# Replacements in a minibinder against a GFA family protein

The target was a GFA family protein from Hansschlegelia quercus, possibly a single domain of it. Its site combined strands and short helical segments with several loops, facing a 73-residue helical binder.

Target sequence: MTDEPVRGRCLCGAVAFSAALKSAEMGVCHCGMCRRWTGGVYMYTSIEPASLELSGGDQLRFYASSDFGERGFCSNCGSSLFWRMRDGSGMEVAAQALDDPSSLPFTAEIWMDDKPANYSFANPTRKSPRDEATSFGESAGG

Starting binder: DSKEIRVLEDQLEDLKRGIQALKNEIKKLKKEGGGSKDGNAKKEIKKKKKKLKKLIKKAKKIMKKIRRLRKHQ

Predicted structure:
């Protein structure tokens, strides 16, 4: 078992970070907002918000994508870096910004209903529809 | 879609992401706290479930409003 923090940076290096993972795995979100925000496929891993250590934080900006969530990016190069709930209940880092992104097994795809049909991943992932998130008290089936 | 529906859909997407994150935290706490040596894990799970219920209620309200707007458009 390892509690080593993960490390990463934006494209230009102005924002660099370390954080503790909540789970050593990577997922993909296919929702429309994540696709437009990244210009691609949003690959994420969950981090402990209190563990986040930044350098170049004056170059880090958050866009309030809704009343509930914010999306962090580098103001110099535009790299999409973080998503977080404004109430502090969750935070993610863009897995492709990590120094070693291949260290995280790719296990889950969410918002499958919103995925463009013209590609698929070969990985055996747990696939969830958008509506699964609103089931109270239920784990994702399947 | 109208601009009003689009704004509501953006609210719903972030909210559902937060809901899923919270569900995952609860699952992890149940697995790690299964051999309960103290009540802290049980208290933390109860607190997170209460928050989860509030977020789901907000999501359902937004989903209902979207359905009404689409029905009248």

Structures and binding effects alike came from computational prediction, and none was measured. Each mutant was compared with the parent, the best design up to that point. All replacements were in the binder.

## Mutant 1

Gln11 to Met and Asp14 to Gln gave a large predicted loss, with no reliable pose. In the parent's first helix, Asp14 had paired with target Arg71 and hydrogen-bonded to Ser65, Ser66 and Trp83, while Gln11 bonded to the backbone of target Asp67. Removing both the charge and the polar amide probably undermined this network.

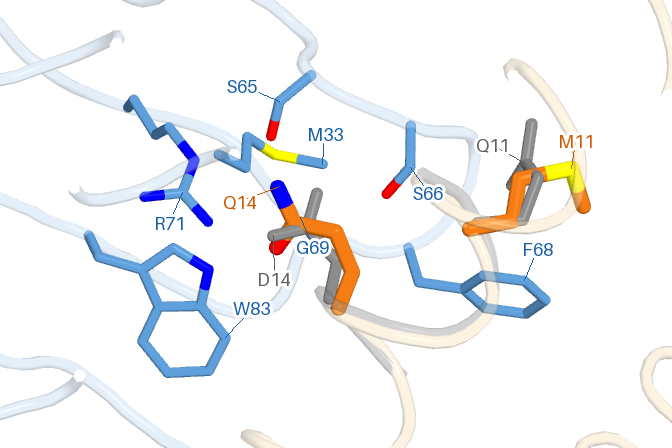
Asp14 to Gln and Gln11 to Met, laid onto the parent's pose near target Ser66, Phe68 and Arg71, with old side chains gray, new ones orange and target residues blue. In every panel, a dashed line is a polar contact in that particular model; only those that persist from model to model count as bonds in the text.

## Mutant 2

With Arg6 to Gln, Glu13 to Lys and Ile19 to Thr, the binder was predicted to bind more weakly. Its placement was uncertain. Lys13 might have relieved repulsion from target Asp114, but Glu13's backbone contact with target Met33 and Ile19's packing against target Ala133 were put at risk.

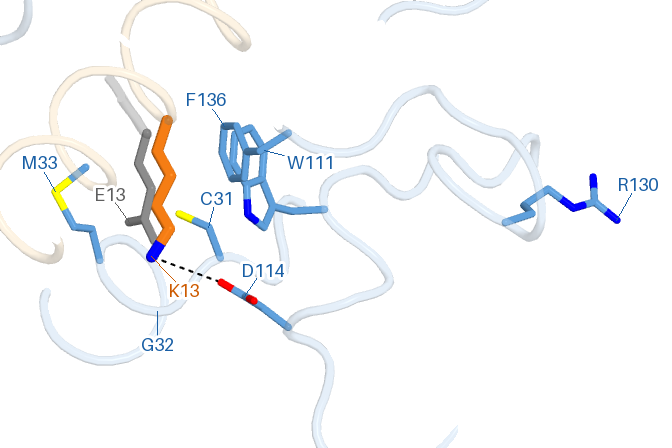
Glu13 to Lys near target Cys31, Met33, Trp111 and Asp114.

## Mutant 3

The modelled interface deteriorated with Arg6 to Gly, Glu13 to Arg and Lys23 to Gly, and no dependable pose emerged. Lys23 had hydrogen-bonded to the backbone of target Ala133 and Ser135. Glycine could not reach that far, and the new glycines may also have loosened the first helix.

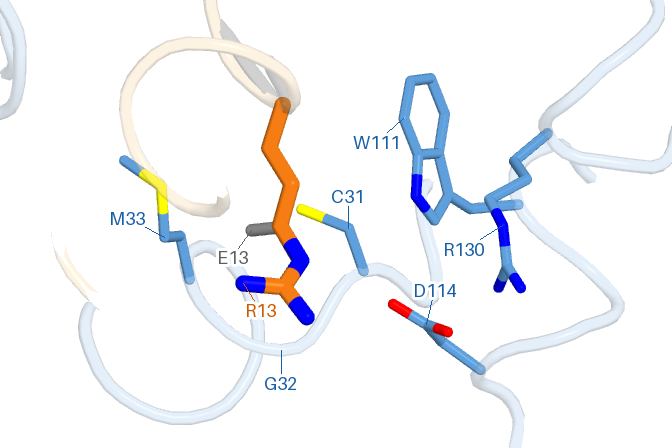
Glu13 to Arg near target Met33, Asp114 and Arg130.

## Mutant 4

Gln11 to Glu with Lys27 to Arg produced a predicted loss and left the pose unresolved. Lys27 had no persistent target contact, so position 11 seemed the likelier cause. Glutamate lacked glutamine's hydrogen-bond donor and would bring negative charge beside target Asp67.

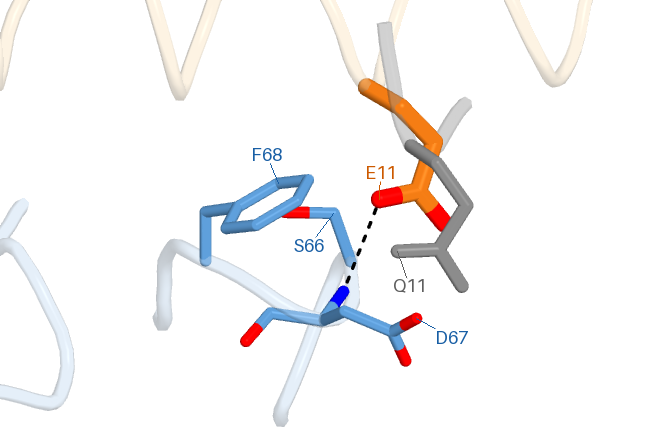
Gln11 to Glu beside target Ser66, Asp67 and Phe68.

## Mutant 5

The mutant carrying Gln11 to Met, Glu13 to Asp and Ala59 to Gly was predicted to bind more weakly. It could not be placed reliably. Methionine again removed the amide that bonded to target Asp67, while glycine, at a position only grazing target Thr134, may have destabilized the second helix.

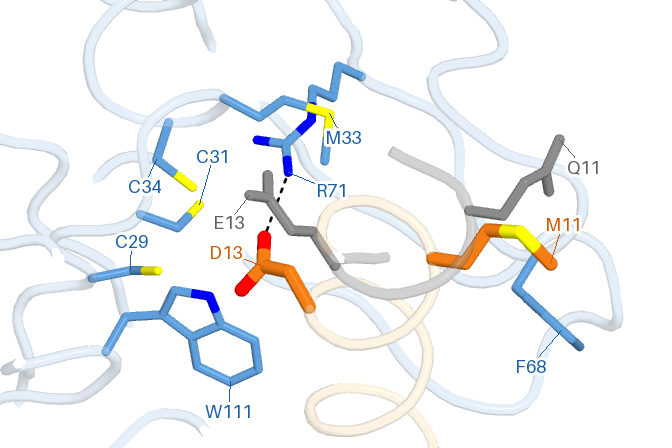
Glu13 to Asp and Gln11 to Met near target Met33, Phe68 and Trp111.

## Mutant 6

A large predicted loss followed Leu15 to Asp and Ile62 to Ser. Leu15 had rested against target Phe68, with Ile62 brushing the same ring from the second helix. No trustworthy pose remained, plausibly because charged and polar groups made poor partners for this aromatic surface.

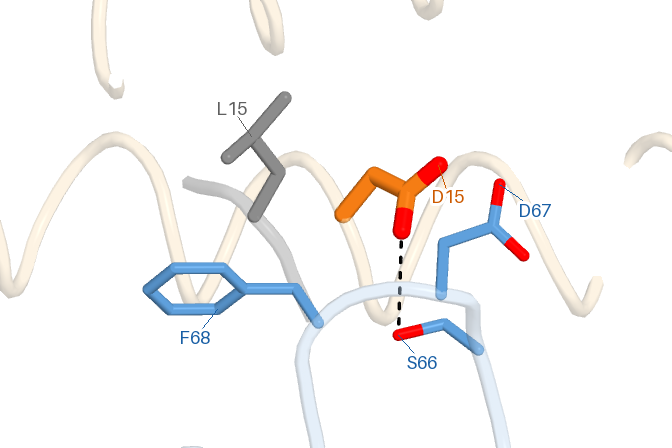
Leu15 to Asp near target Ser66, Asp67 and Phe68.

## Mutant 7

Lys16 to Thr and Arg17 to Lys gave a large predicted gain, and this mutant became the parent. Thr16 kept contact with target Trp111 but gave up Lys16's salt bridge to Asp131. Lys17 retained the salt bridge to target Glu92 and packing against Trp83, without Arg17's close approach to the positively charged target Arg71. Reduced crowding or repulsion may have helped, but neither replacement was tested alone.

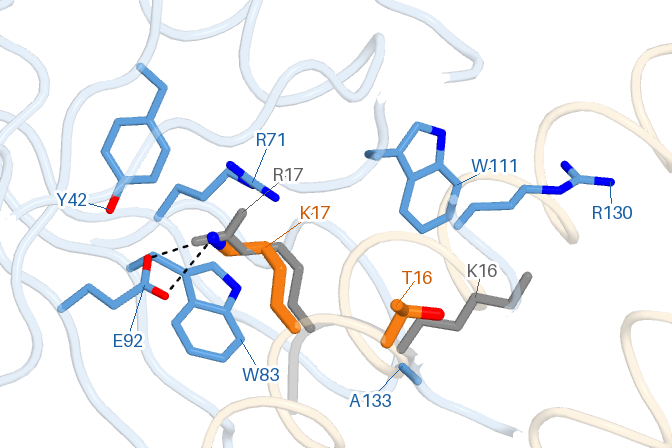
Arg17 to Lys and Lys16 to Thr near target Arg71, Trp83, Glu92 and Trp111.

## Mutant 8

With Leu15 to Ala and Lys28 to Glu, the modelled interface deteriorated. Alanine still touched target Phe68 but offered less hydrophobic surface. Glu28 lost the hydrogen bond to the backbone of target Lys22, despite its complementary charge. Either change could have contributed.

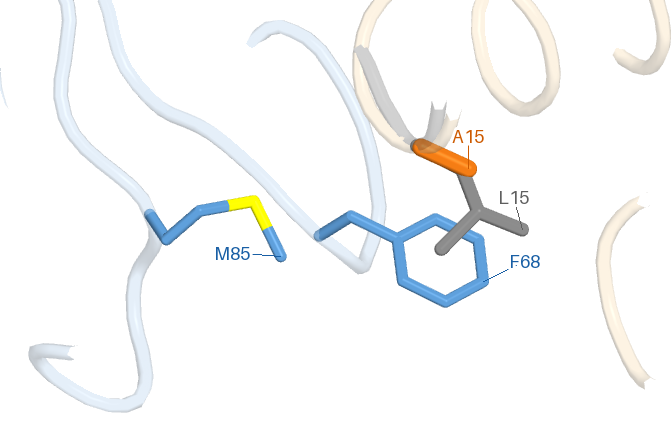
Leu15 to Ala near target Phe68 and Met85.

## Mutant 9

Asp14 to His and Ile19 to Met were predicted to make binding much weaker, and the pose became unreliable. Ile19 had lain against target Ala133. More tellingly, histidine, like glutamine earlier, was larger than Asp14 and lacked its negative charge, probably spoiling the fit among target Ser65, Ser66, Arg71 and Trp83.

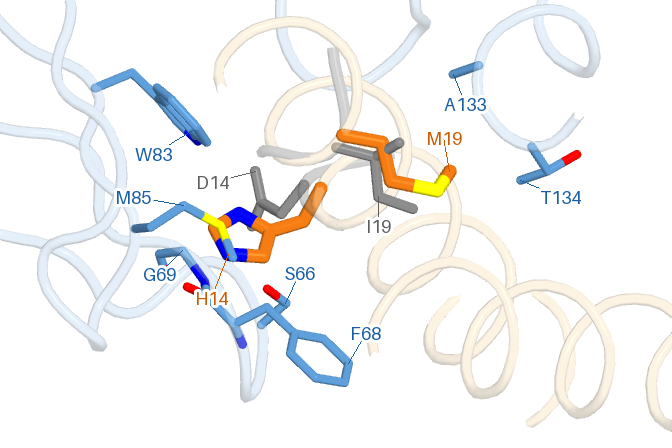
Asp14 to His and Ile19 to Met, laid onto the parent's pose near target Ser66, Trp83 and Ala133.

## Mutant 10

The modelled interface improved with Gln11 to Asn and Lys28 to Arg, and both were carried forward. The shorter amide preserved hydrogen bonds to target Asp67 and packing against Phe68. Arg28 only skimmed target Lys22, which binder Glu25 now leaned against. These small differences did not clearly explain the gain.

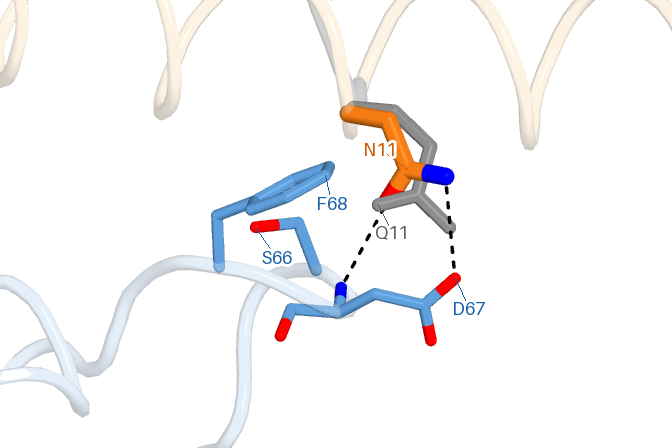
Gln11 to Asn beside target Ser66, Asp67 and Phe68.

## Mutant 11

Glu13 to Phe with Lys17 to Phe brought a predicted loss. Phe13 kept the packing against target Cys31, Met33 and Trp111 but lost the hydrogen bond to Met33's backbone. Phe17 reached target Tyr42, Tyr44 and Ile110, yet lay against Glu92 without balancing its charge. The added aromatic contact apparently did not compensate.

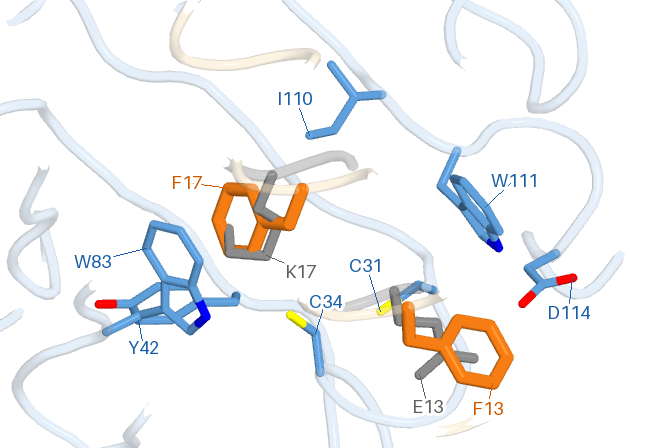
Lys17 to Phe and Glu13 to Phe near target Tyr42, Trp83, Ile110 and Trp111.

## Mutant 12

Glu13 to Asp, Thr16 to Leu and Lys51 to Leu left predicted binding about the same, so the parent stayed. Asp13 exchanged the bond to target Met33 for bonds to Trp111 and Arg130, and Leu16 extended to target Ala133 and Thr134. Leu51, on the second helix, gave up the salt bridge to target Asp87. Gains and losses may have cancelled.

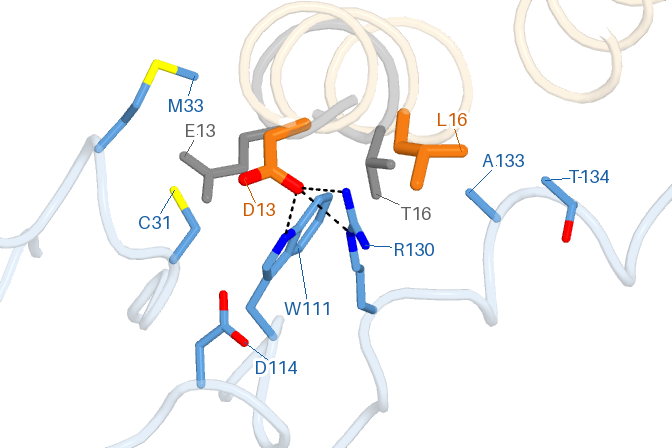
Glu13 to Asp and Thr16 to Leu near target Trp111, Arg130 and Thr134.

## Mutant 13

Predicted binding also changed little with Glu13 to Arg and Lys51 to Gly, which were not kept. Arg13 turned a like-charge approach to target Asp114 into a salt bridge but lost the bond to Met33. Gly51 no longer reached target Asp87 or Ser89. Arginine's tolerance here suggested that it had not been the main problem in mutant 3.

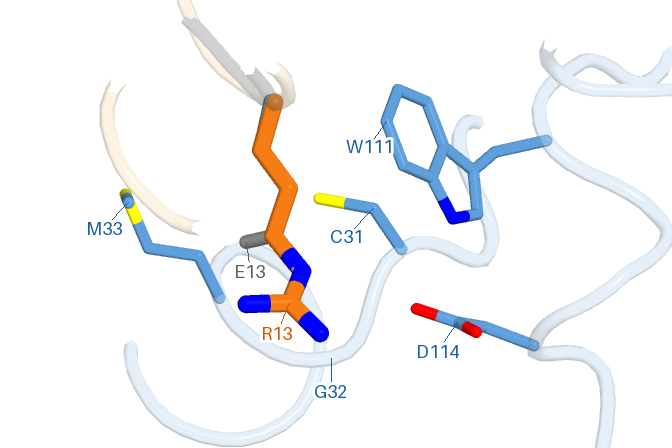
Glu13 to Arg near target Met33, Trp111 and Asp114.

## Mutant 14

With Gln20 to His, Ala21 to Met and Leu55 to Tyr, the binder was predicted to bind more tightly and became the new parent. All three old side chains had been marginal to the interface. His20 now met target Ile110, and Met21 filled space beside target Trp83 and Gly90. Tyr55 lay against target Met85 and hydrogen-bonded to Asp87 and Ser89, a mixed surface suited to a ring bearing a hydroxyl. Better filling probably helped, though the individual shares were unknown.

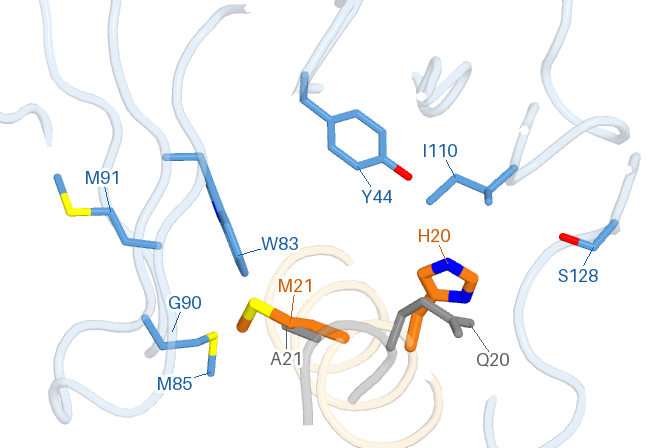
Ala21 to Met and Gln20 to His near target Trp83, Gly90 and Ile110.

## Mutant 15

Leu12 to Trp and Lys17 to Asn resulted in a predicted loss. The bulky Trp12 abandoned target Thr134 and Phe136 for Trp111, Arg130 and Asp131, and binder Lys23 lost its salt bridge to that aspartate. Asn17 hydrogen-bonded to target Trp111 but, like phenylalanine, could not form the salt bridge to Glu92, a likely contributor.

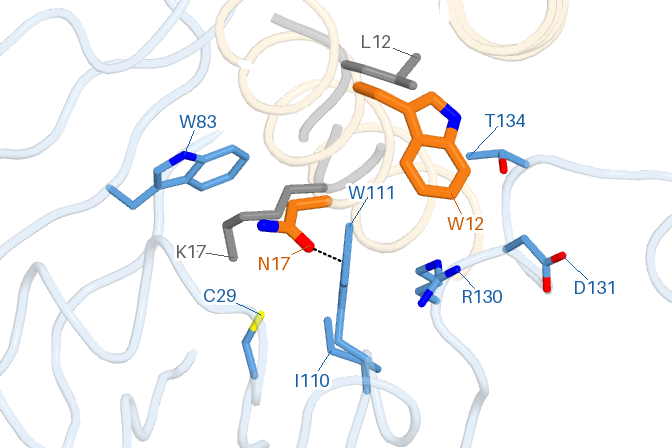
Lys17 to Asn and Leu12 to Trp near target Trp83, Trp111 and Asp131.

## Mutant 16

Asp1 to Ser, Lys17 to Arg and Lys23 to Arg made little predicted difference, and the parent was retained. Position 1 stayed clear of the target, while Arg17 and Arg23 preserved the salt bridges to target Glu92 and Asp131, respectively. Arginine's acceptability at 17 hinted that mutant 7 owed more to replacing Lys16, although the background had since changed.

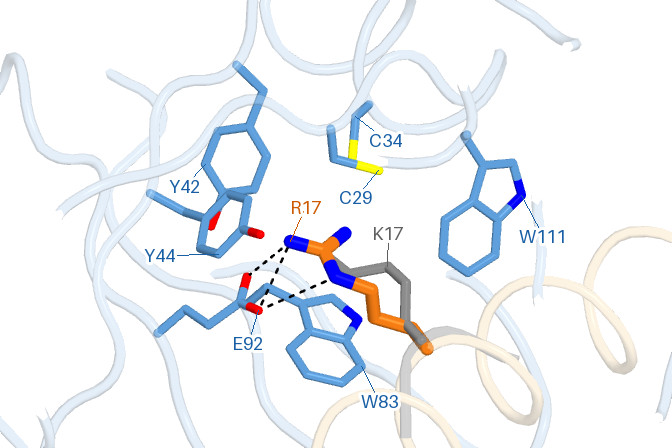
Lys17 to Arg near target Tyr42, Trp83, Glu92 and Trp111.

## What the predictions favored

Mutant 14 was the best overall, with a confidently modelled interface and a large predicted gain over the start. It combined Gln11 to Asn, Lys16 to Thr, Arg17 to Lys, Gln20 to His, Ala21 to Met, Lys28 to Arg and Leu55 to Tyr.

Final binder: DSKEIRVLEDNLEDLTKGIHMLKNEIKRLKKEGGGSKDGNAKKEIKKKKKKLKKYIKKAKKIMKKIRRLRKHQ

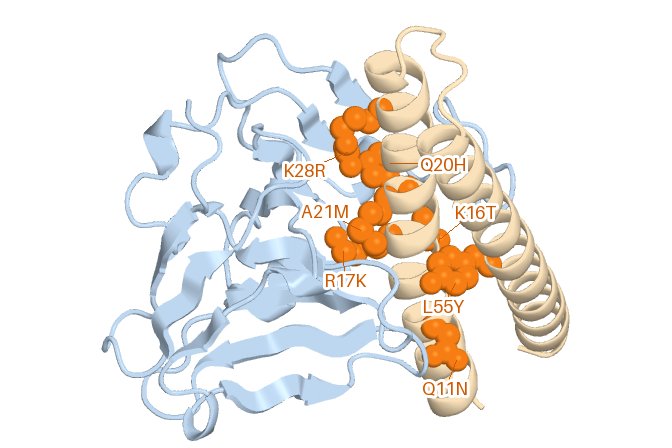
The final complex, with the target pale blue, the binder pale orange and side chains differing from the start as orange spheres.

The predictions favored a polar core on the binder's first helix: aspartate at 14 for target Arg71 and its neighbors, lysine or arginine at 17 for target Glu92, and a neutral amide at 11 for target Asp67. Around it they favored leucine at 15 against target Phe68 and an uncharged residue at 16 beside target Trp111. His20, Met21 and Tyr55, as a group, extended coverage to target Ile110, Trp83 and Met85. Position 13 tolerated either charge, at least when Lys51 was also replaced.

Because replacements always came in groups, the warnings remained inferences. The predictions argued against larger neutral residues at 14, uncharged ones at 17, methionine or glutamate at 11, tryptophan at 12, and small or charged substitutes for Leu15.